Q: The target is an acyl carrier protein from Bauldia: MDTLGRVQKIIAEQLERPSDDVRPETRLENLGDSLDLIEVVYALEVEFKVDVPLNSKAPGESLDTVQDVARIIDRLVAEREAA

The starting nanobody, numbered sequentially along its chain, is: DVQLVESGGGLVQAGGSLRLSCAASGFTLNDYRMYWGRQAPGKGREWVSGIQGGSDNTAYASSVKGRFTISRDNAKNTLYLQMNNLKPEDTALYYCVKVLYSPSERTERPPRPLYWGQGTQVTVSS

Computed backbone of the complex, before any changes:
Amino acid sequence: MDTLGRVQKIIAEQLERPSDDVRPETRLENLGDSLDLIEVVYALEVEFKVDVPLNSKAPGESLDTVQDVARIIDRLVAEREAA
Amino acid sequence: DVQLVESGGGLVQAGGSLRLSCAASGFTLNDYRMYWGRQAPGKGREWVSGIQGGSDNTAYASSVKGRFTISRDNAKNTLYLQMNNLKPEDTALYYCVKVLYSPSERTERPPRPLYWGQGTQVTVSS
């Protein structure tokens, strides 16, 4: 299962949503409030064994959709492996 | 065993300041990532500020950056939120948030990872 598929599964499980609700283009604001999304970040840290920095949502960085989350996770995994 | 007790809220005029406290018991506050969240009537919960466990690395929502400061006092096992230049839109129930488990304690199917207290009301009059 690729990163996107794993992210979709984790989000659906964490937020107790049907899998059909969590598509790559699904907007995060439609899935939960900002504390719900913090819970998702925590679950993703566990799944991917990365540390998501508190300021990972820097100015200019897009974090609108499920796919955006997967891209950030891919970046963090790549950075961990290069270090 | 785990308790989070928020205090320091109240009624304040716009432009005023308040300092919120979150007294933690049952765990060592510095071992965990901690947050302040808030919820205004009729709105979803909003993340306000966070502080990394084991460091002074902090982050803030754009709506409060430059006005609010998160901190902790490890000797008192207490988290703080200093709120300056308060605005009516800051009116909300404020609560501190603990991650339920450290990374080394996580299960393969994580439970709901956040725990929060009952909160302290902040009301900012115009």
């Amino acid at each position: 299962m690729d990163t996107l598929g794993r992210v979709q599964k984790i989000i659906a499980e964490q937020l107790e949503r049907p899998s059909d609700d969590v598509r790559p283009e699904t907007r995060l604001e439609n899935l939960g409030d900002s504390l719900d999304l913090i819970e998702v970040v925590y679950a993703l840290e566990v799944e991917f064994k990365v540390d998501v920095p508190l300021n990972s949502k820097a100015p200019g960085e897009s974090l609108d959709t499920v796919q955006d989350v997967a891209r950030i996770i891919d970046r963090l995994v790549a950075e961990r492996e290069a270090a | 065993d785990v308790q989070l007790v928020e205090s320091g809220g109240g009624l304040v005029q716009a432009g005023g300041s308040l300092r919120l406290s979150c007294a933690a018991s049952g765990f060592t506050l510095n071992d965990y990532r901690m947050y302040w969240g808030r919820q205004a009537p009729g709105k979803g919960r909003e993340w306000v500020s966070g502080i990394q466990g084991g460091s002074d690395n902090t982050a803030y929502a754009s709506s409060v950056k430059g006005r609010f400061t998160i901190s902790r006092d490890n000797a008192k096992n207490t988290l703080y939120l200093q709120m300056n230049n308060l605005k009516p839109e800051d009116t909300a129930l404020y609560y501190c948030v603990k991650v339920l488990y450290s990374p080394s304690e996580r299960t393969e199917r994580p439970p709901r990872p956040l725990y929060w207290g009952q909160g302290t009301q902040v009301t900012v009059s115009s």

A: All structures and outcomes here are computed predictions, and none has been tested experimentally.

Q: Does Q52H undermine what the starting design does against the target?

A: No, it is predicted to keep pace. In CDR2, the glutamine only grazes target L54, while histidine rests against P53 and L54 and hydrogen-bonds to the L54 backbone. The added contact brings no clear gain, so the starting design remains the template, the best so far on which each mutant is built.

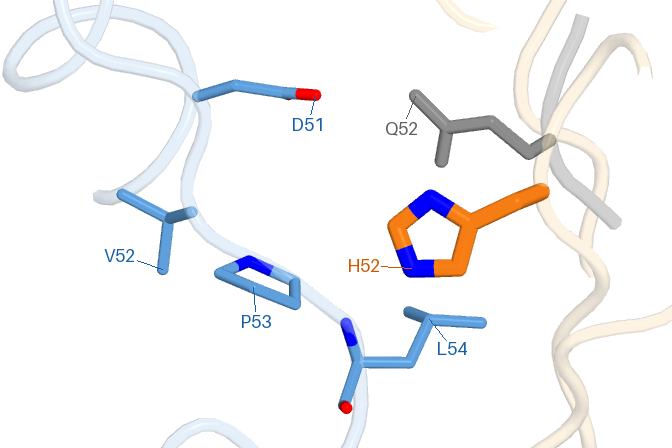
Q52H beside target D51, V52, P53 and L54, with the old side chain gray, the new one orange and target residues blue. In every panel, a dashed line is a polar contact in that particular model; the description keeps to bonds found in a majority of the models.

Q: If R33E+P111A were the only difference from the template, would binding remain the same?

A: No, it is predicted to increase, and this mutant becomes the template. In CDR1, binder 33 gives up a salt bridge to target E45 and a hydrogen bond to the V52 backbone, keeps touching L54 and pairs with K57. Binder W47 and A59 gain contact with target A58 and N55, respectively. Position 111 in CDR3 only brushes target Q14 either way, so the charge reversal is the likelier cause, though it isn't isolated.

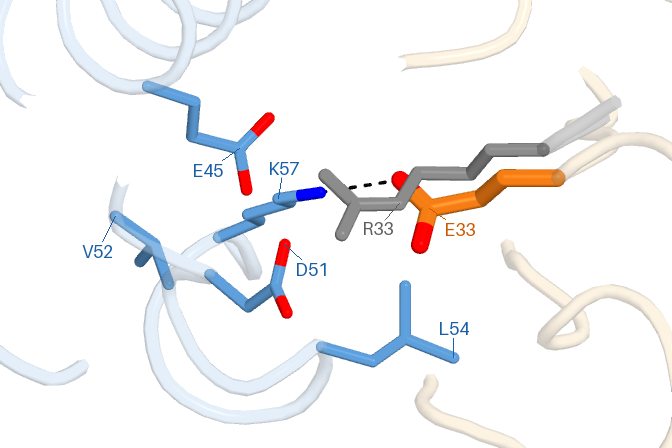
R33E with target E45, D51, V52, L54 and K57.

Q: Before I put G50V on the order sheet, does it hurt binding?

A: Yes, predicted binding suffers. Valine in CDR2 presses on target L54, which glycine hardly reaches. Binder Y101 gains contact with target Y42, but binder A59 loses target N55. There may be too little room here for a branched side chain.

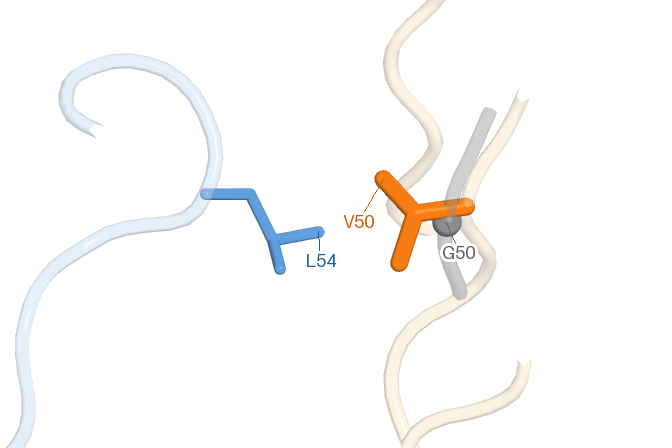
G50V next to target L54.

Q: What happens if we go with G50T+Y101W?

A: Modelled binding gets weaker. Threonine also meets target L54, and binder A59 again loses target N55. Tryptophan in CDR3 skims target Y42 just as tyrosine does. The resemblance to G50V suggests crowding at 50, though the tryptophan could contribute.

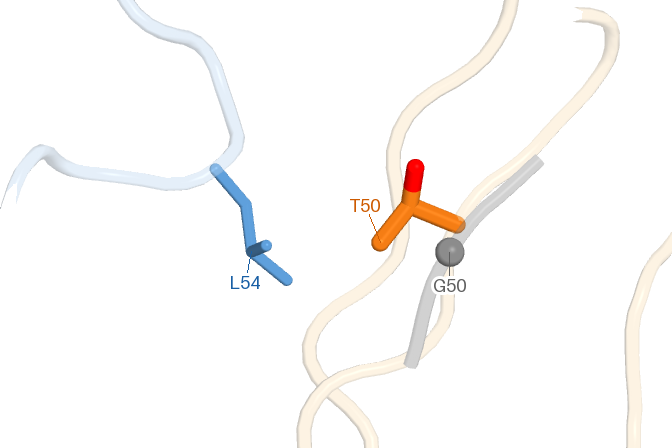
G50T next to target L54.

Q: Does V99P undermine what the template does well?

A: No, it builds on it in the predictions, and joins the template. Proline lies against target Y42 as valine does, and binder P110 now reaches that ring too. Proline restricts the backbone, so it may hold CDR3 in a shape that suits this helix.

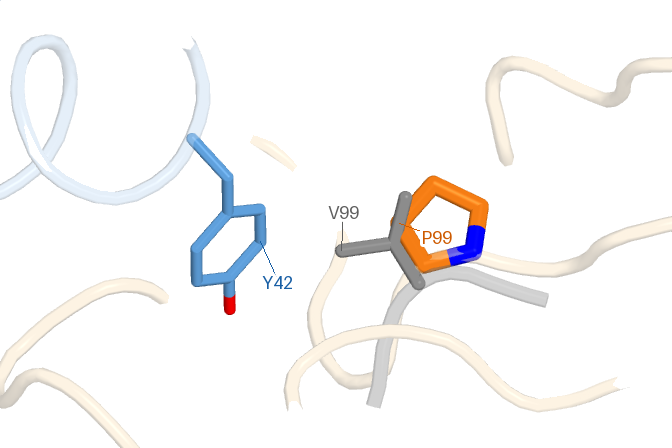
V99P beside target Y42.

Q: With E33I+L114T as the only difference, would binding remain the same?

A: No, it is predicted to fall sharply, and no reliable bound arrangement emerges. Isoleucine cannot make the glutamate's salt bridge to target K57, and threonine is smaller and more polar than the CDR3 leucine that covers target I38 and E39. Either could be responsible.

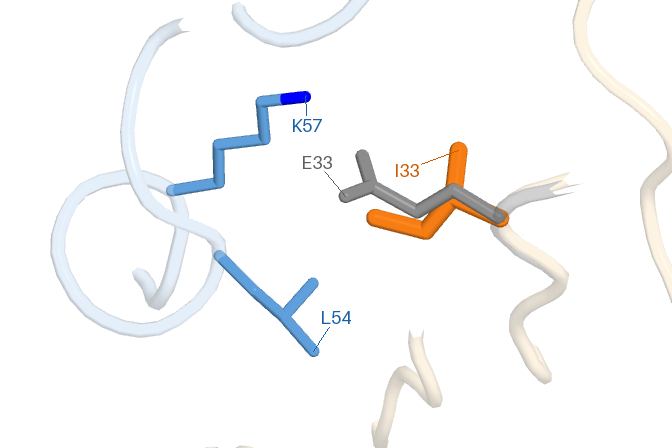
E33I overlaid on the template's pose, with target L54 and K57.

Q: Before I order E33Q+Y35E+R109L, does it hurt binding?

A: Yes, predicted binding suffers badly. Binder Q33 and E35 in CDR1 hydrogen-bond to target Y42, but the K57 salt bridge and the tyrosine's contact with target I38 disappear. In CDR3, leucine keeps the arginine's contact with target A43 and V46 but not its salt bridge to E13. The new hydrogen bonds apparently cannot repay those losses.

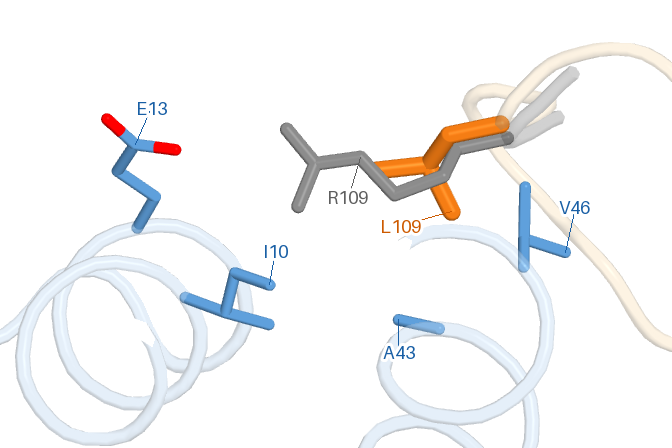
R109L among target I10, E13, A43 and V46.

Q: What happens with Y35R+Y101N?

A: Predicted binding gets much weaker, and the model cannot place the nanobody with confidence. Binder Y101 hardly touches target Y42, whereas Y35 sits on target I38. Putting a charge against that hydrophobic residue is the more plausible problem, but the edits aren't separated.

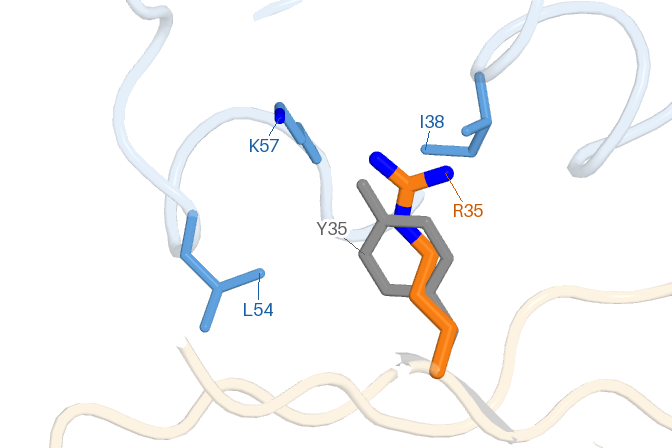
Y35R overlaid on the template's pose, with target I38, L54 and K57.

Q: Does R112N undermine the template?

A: No, it is expected to keep pace, and the template stays as it is. This CDR3 arginine has no stable contact in the current template. Asparagine touches target Y42, binder E33 and Y35 hydrogen-bond to that tyrosine, and binder L114 reaches target L35. However, binder R109 loses target E13, A43 and V46, so gains and losses seem to cancel.

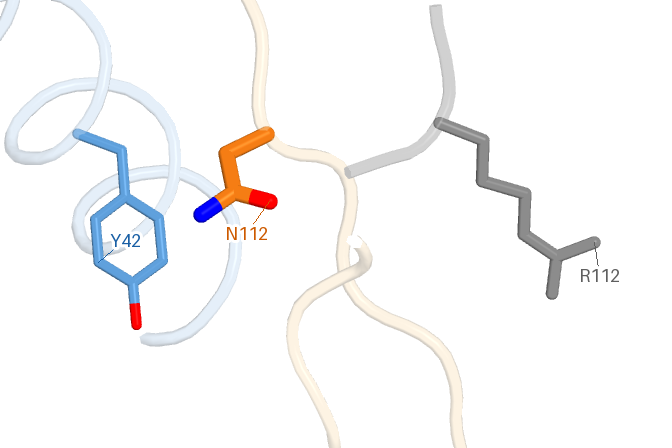
R112N near target Y42, with the old binder laid onto the new pose.

Q: If N30D+E33R+S104E were the only difference, would binding hold steady?

A: No, it is predicted to drop steeply. Binder 30 and 104 make no lasting contact before or after. Arginine at 33 returns to target E45 and the V52 backbone, leaving K57, while framework W47 loses target L35, A58 and P59. That points toward 33, though extra negative charge may also sit poorly with this acidic target.

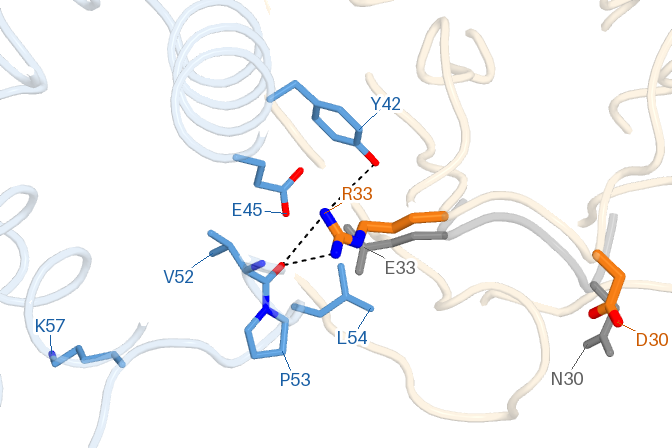
E33R and N30D with target Y42, E45, V52, P53, L54 and K57.

Q: Before E33R+P103R+T107S goes on the order sheet, does it hurt binding?

A: Yes, predicted binding suffers heavily. In CDR3, position 103 still only grazes target D51, and 107 loses its faint touch on target V46. Binder R33 again swaps target K57 for E45, and W47 sheds the same contacts. Seeing this with different companion edits strengthens the case against arginine at 33.

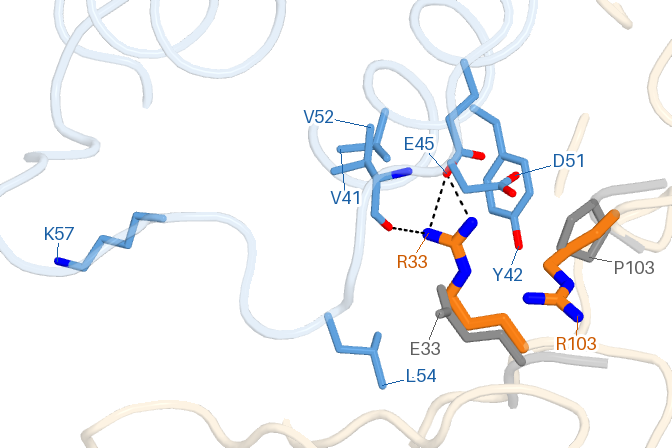
E33R and P103R with target V41, Y42, E45, D51, V52, L54 and K57.

Q: What happens if we choose E33Q+G50D+V97I?

A: Modelled binding gets far weaker, with no dependable pose. Glutamine lacks the charge to pair with target K57, and aspartate puts a charge beside hydrophobic target L54. Isoleucine enlarges a CDR3 residue that just brushes target L35. The blame cannot be divided among them.

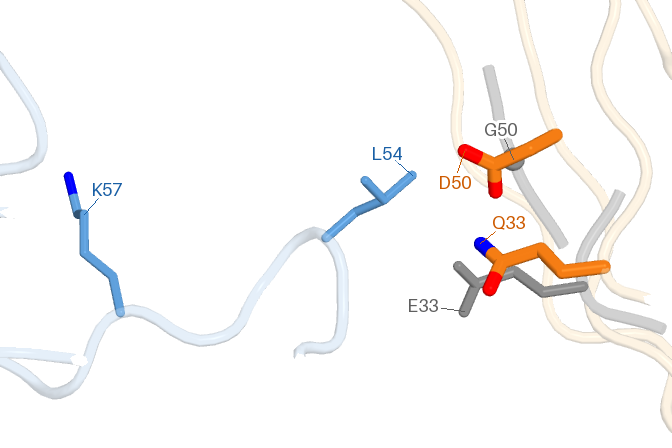
E33Q and G50D near target L54 and K57.

Q: Does E33S undermine what the template does well?

A: Yes, severely: the prediction no longer settles on a convincing complex. This lone edit shows that position 33 matters in its own right. Serine is short and neutral, so it presumably loses both the reach to target L54 and the attraction to K57.

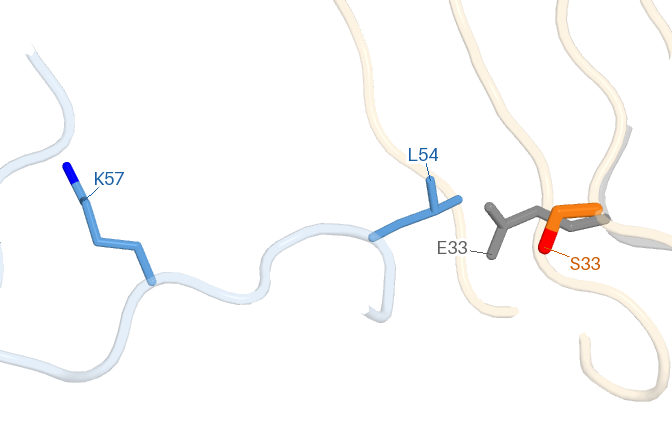
E33S near target L54 and K57.

Q: Would binding remain the same with only Y35K+P99H changed?

A: No, a large decrease is predicted, and the binder's placement becomes uncertain. Lysine replaces the aromatic ring on target I38 with a flexible, charged chain. Histidine replaces the proline on target Y42 and may loosen CDR3. Either could explain the drop.

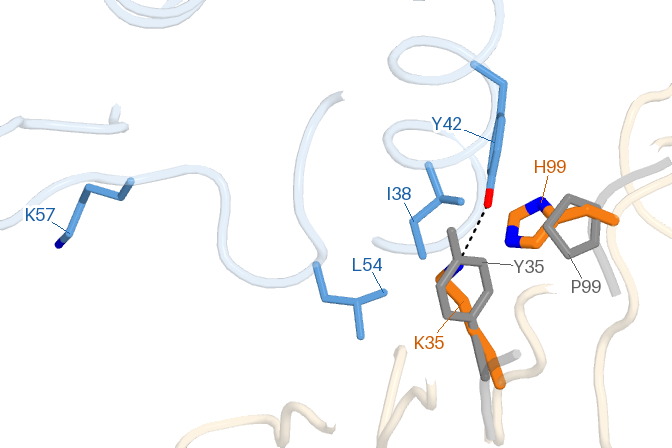
Y35K and P99H with target I38, Y42, L54 and K57.

Q: Before I order E33L+Y35W, does it hurt binding?

A: Yes, predicted binding suffers greatly, with no trustworthy pose. Leucine could suit target L54 but cannot pair with K57, and tryptophan may be too bulky over target I38. Since the glutamate is also gone, this says little about tryptophan alone.

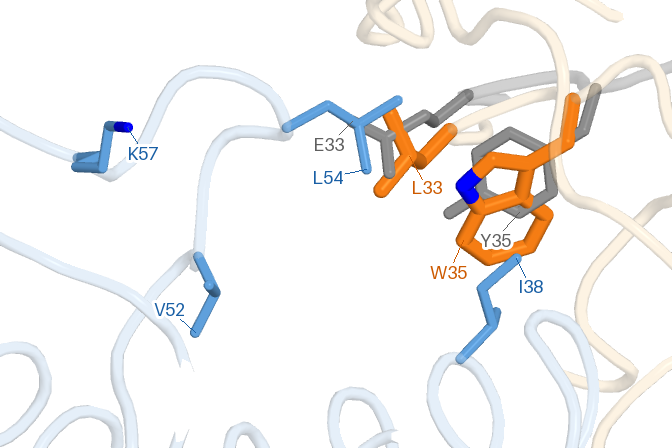
Y35W and E33L with target I38, V52, L54 and K57.

Q: What happens if we go with P103K+P110F+P113Y?

A: Predicted binding improves, and this mutant becomes the template. Lysine forms a salt bridge with target D51, which proline only grazes. Position 110 trades contact with target Y42 for a backbone hydrogen bond to Q14. Position 113, previously against target E39 and Y42, now lies on Y42 and A43 and makes a backbone hydrogen bond to E39.

Backbone hydrogen bonds also appear from binder A111 to target Q14 and from binder L114 to target E39, and binder Y35 hydrogen-bonds to target Y42. Replacing prolines frees backbone NH groups and may let CDR3 settle closer, but no single edit can take the credit.

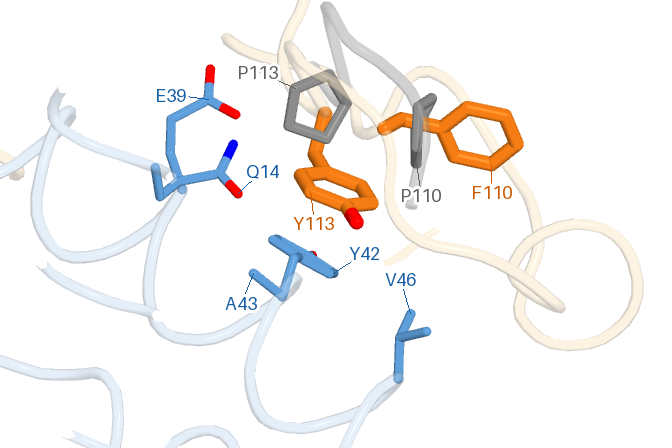
P113Y and P110F with target Q14, E39, Y42, A43 and V46.

Q: Does T58I+A59P+R106Y undermine the template?

A: Yes, it is predicted to do so drastically, leaving no credible pose. In CDR2, T58 skims target L54 and N55 while A59 rests on them, and proline could distort that stretch. In CDR3, R106 lies on target Y42 and forms a salt bridge with E45, which tyrosine cannot make. Their separate effects are unknown.

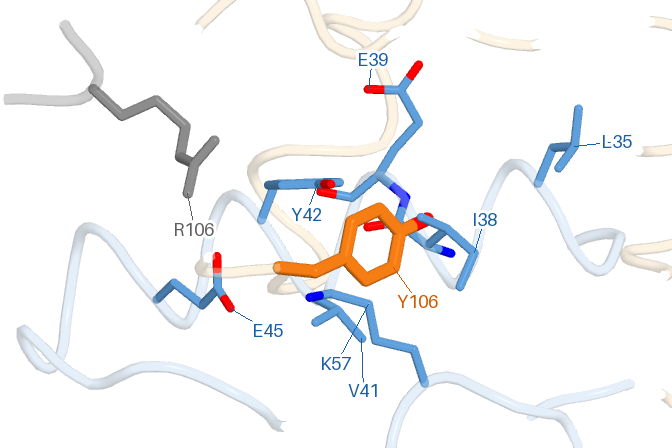
R106Y overlaid on the template's pose, with target L35, I38, E39, V41, Y42, E45 and K57.

Q: If F110P+R112N+Y113P were the only difference, would binding remain the same?

A: No, it is predicted to decrease. The restored prolines hardly touch the target and lose the backbone hydrogen bonds to Q14 and E39. In this template binder R112 pairs with target E39, and asparagine exchanges that for contact with Y42. Binder E33 also loses target K57. K103 is still present, so it is evidently not enough to offset these edits.

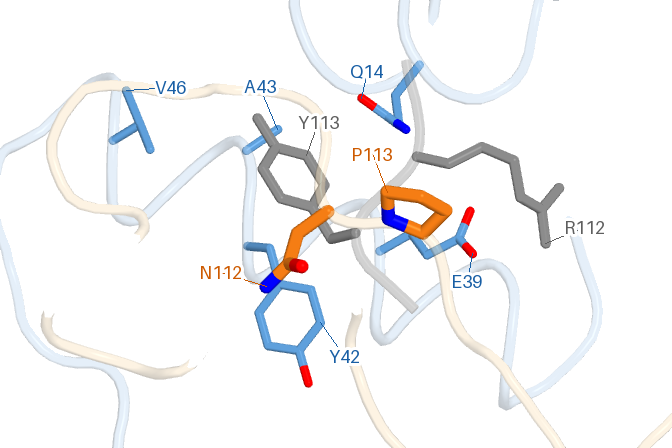
Y113P and R112N with target Q14, E39, Y42, A43 and V46.

Q: Which design comes out best overall?

A: The one carrying R33E+V99P+P103K+P110F+P111A+P113Y. It is predicted to bind far better than the start, with moderate confidence in its interface: DVQLVESGGGLVQAGGSLRLSCAASGFTLNDYEMYWGRQAPGKGREWVSGIQGGSDNTAYASSVKGRFTISRDNAKNTLYLQMNNLKPEDTALYYCVKPLYSKSERTERFARYLYWGQGTQVTVSS

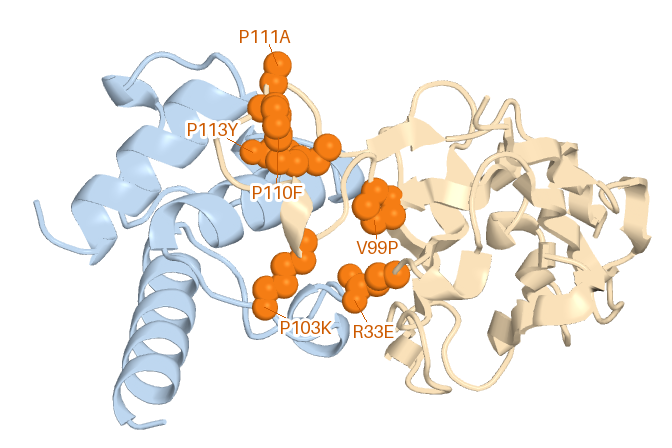
The final complex, with the target pale blue, the binder pale orange and side chains that differ from the start as orange spheres.

Q: What does this target want from a binder?

A: The predictions favor matched charges around a hydrophobic patch. Binder 33 does best as glutamate, touching target L54 and pairing with K57. CDR3 supplies positive partners for the target's acids: K103 for D51, R106 for E45, R109 for E13 and R112 for E39, although R112 is replaceable in an earlier template. Framework R45, never varied, pairs with target D33 and D36.

On the patch, binder Y35, W47, Y95 and L114 together cover target L35, I38 and L54, while binder P99 and Y113 lie against target Y42. The predictions also favor proline at 99 but a proline-free stretch from 110 to 114, where backbone hydrogen bonds engage target Q14 and E39.

They argue against replacing binder E33 or adding bulk at G50. They also discourage charged residues at binder 35, though those appear only alongside other edits. Extra contact alone, as with Q52H or G50V, is no guarantee of better predicted binding.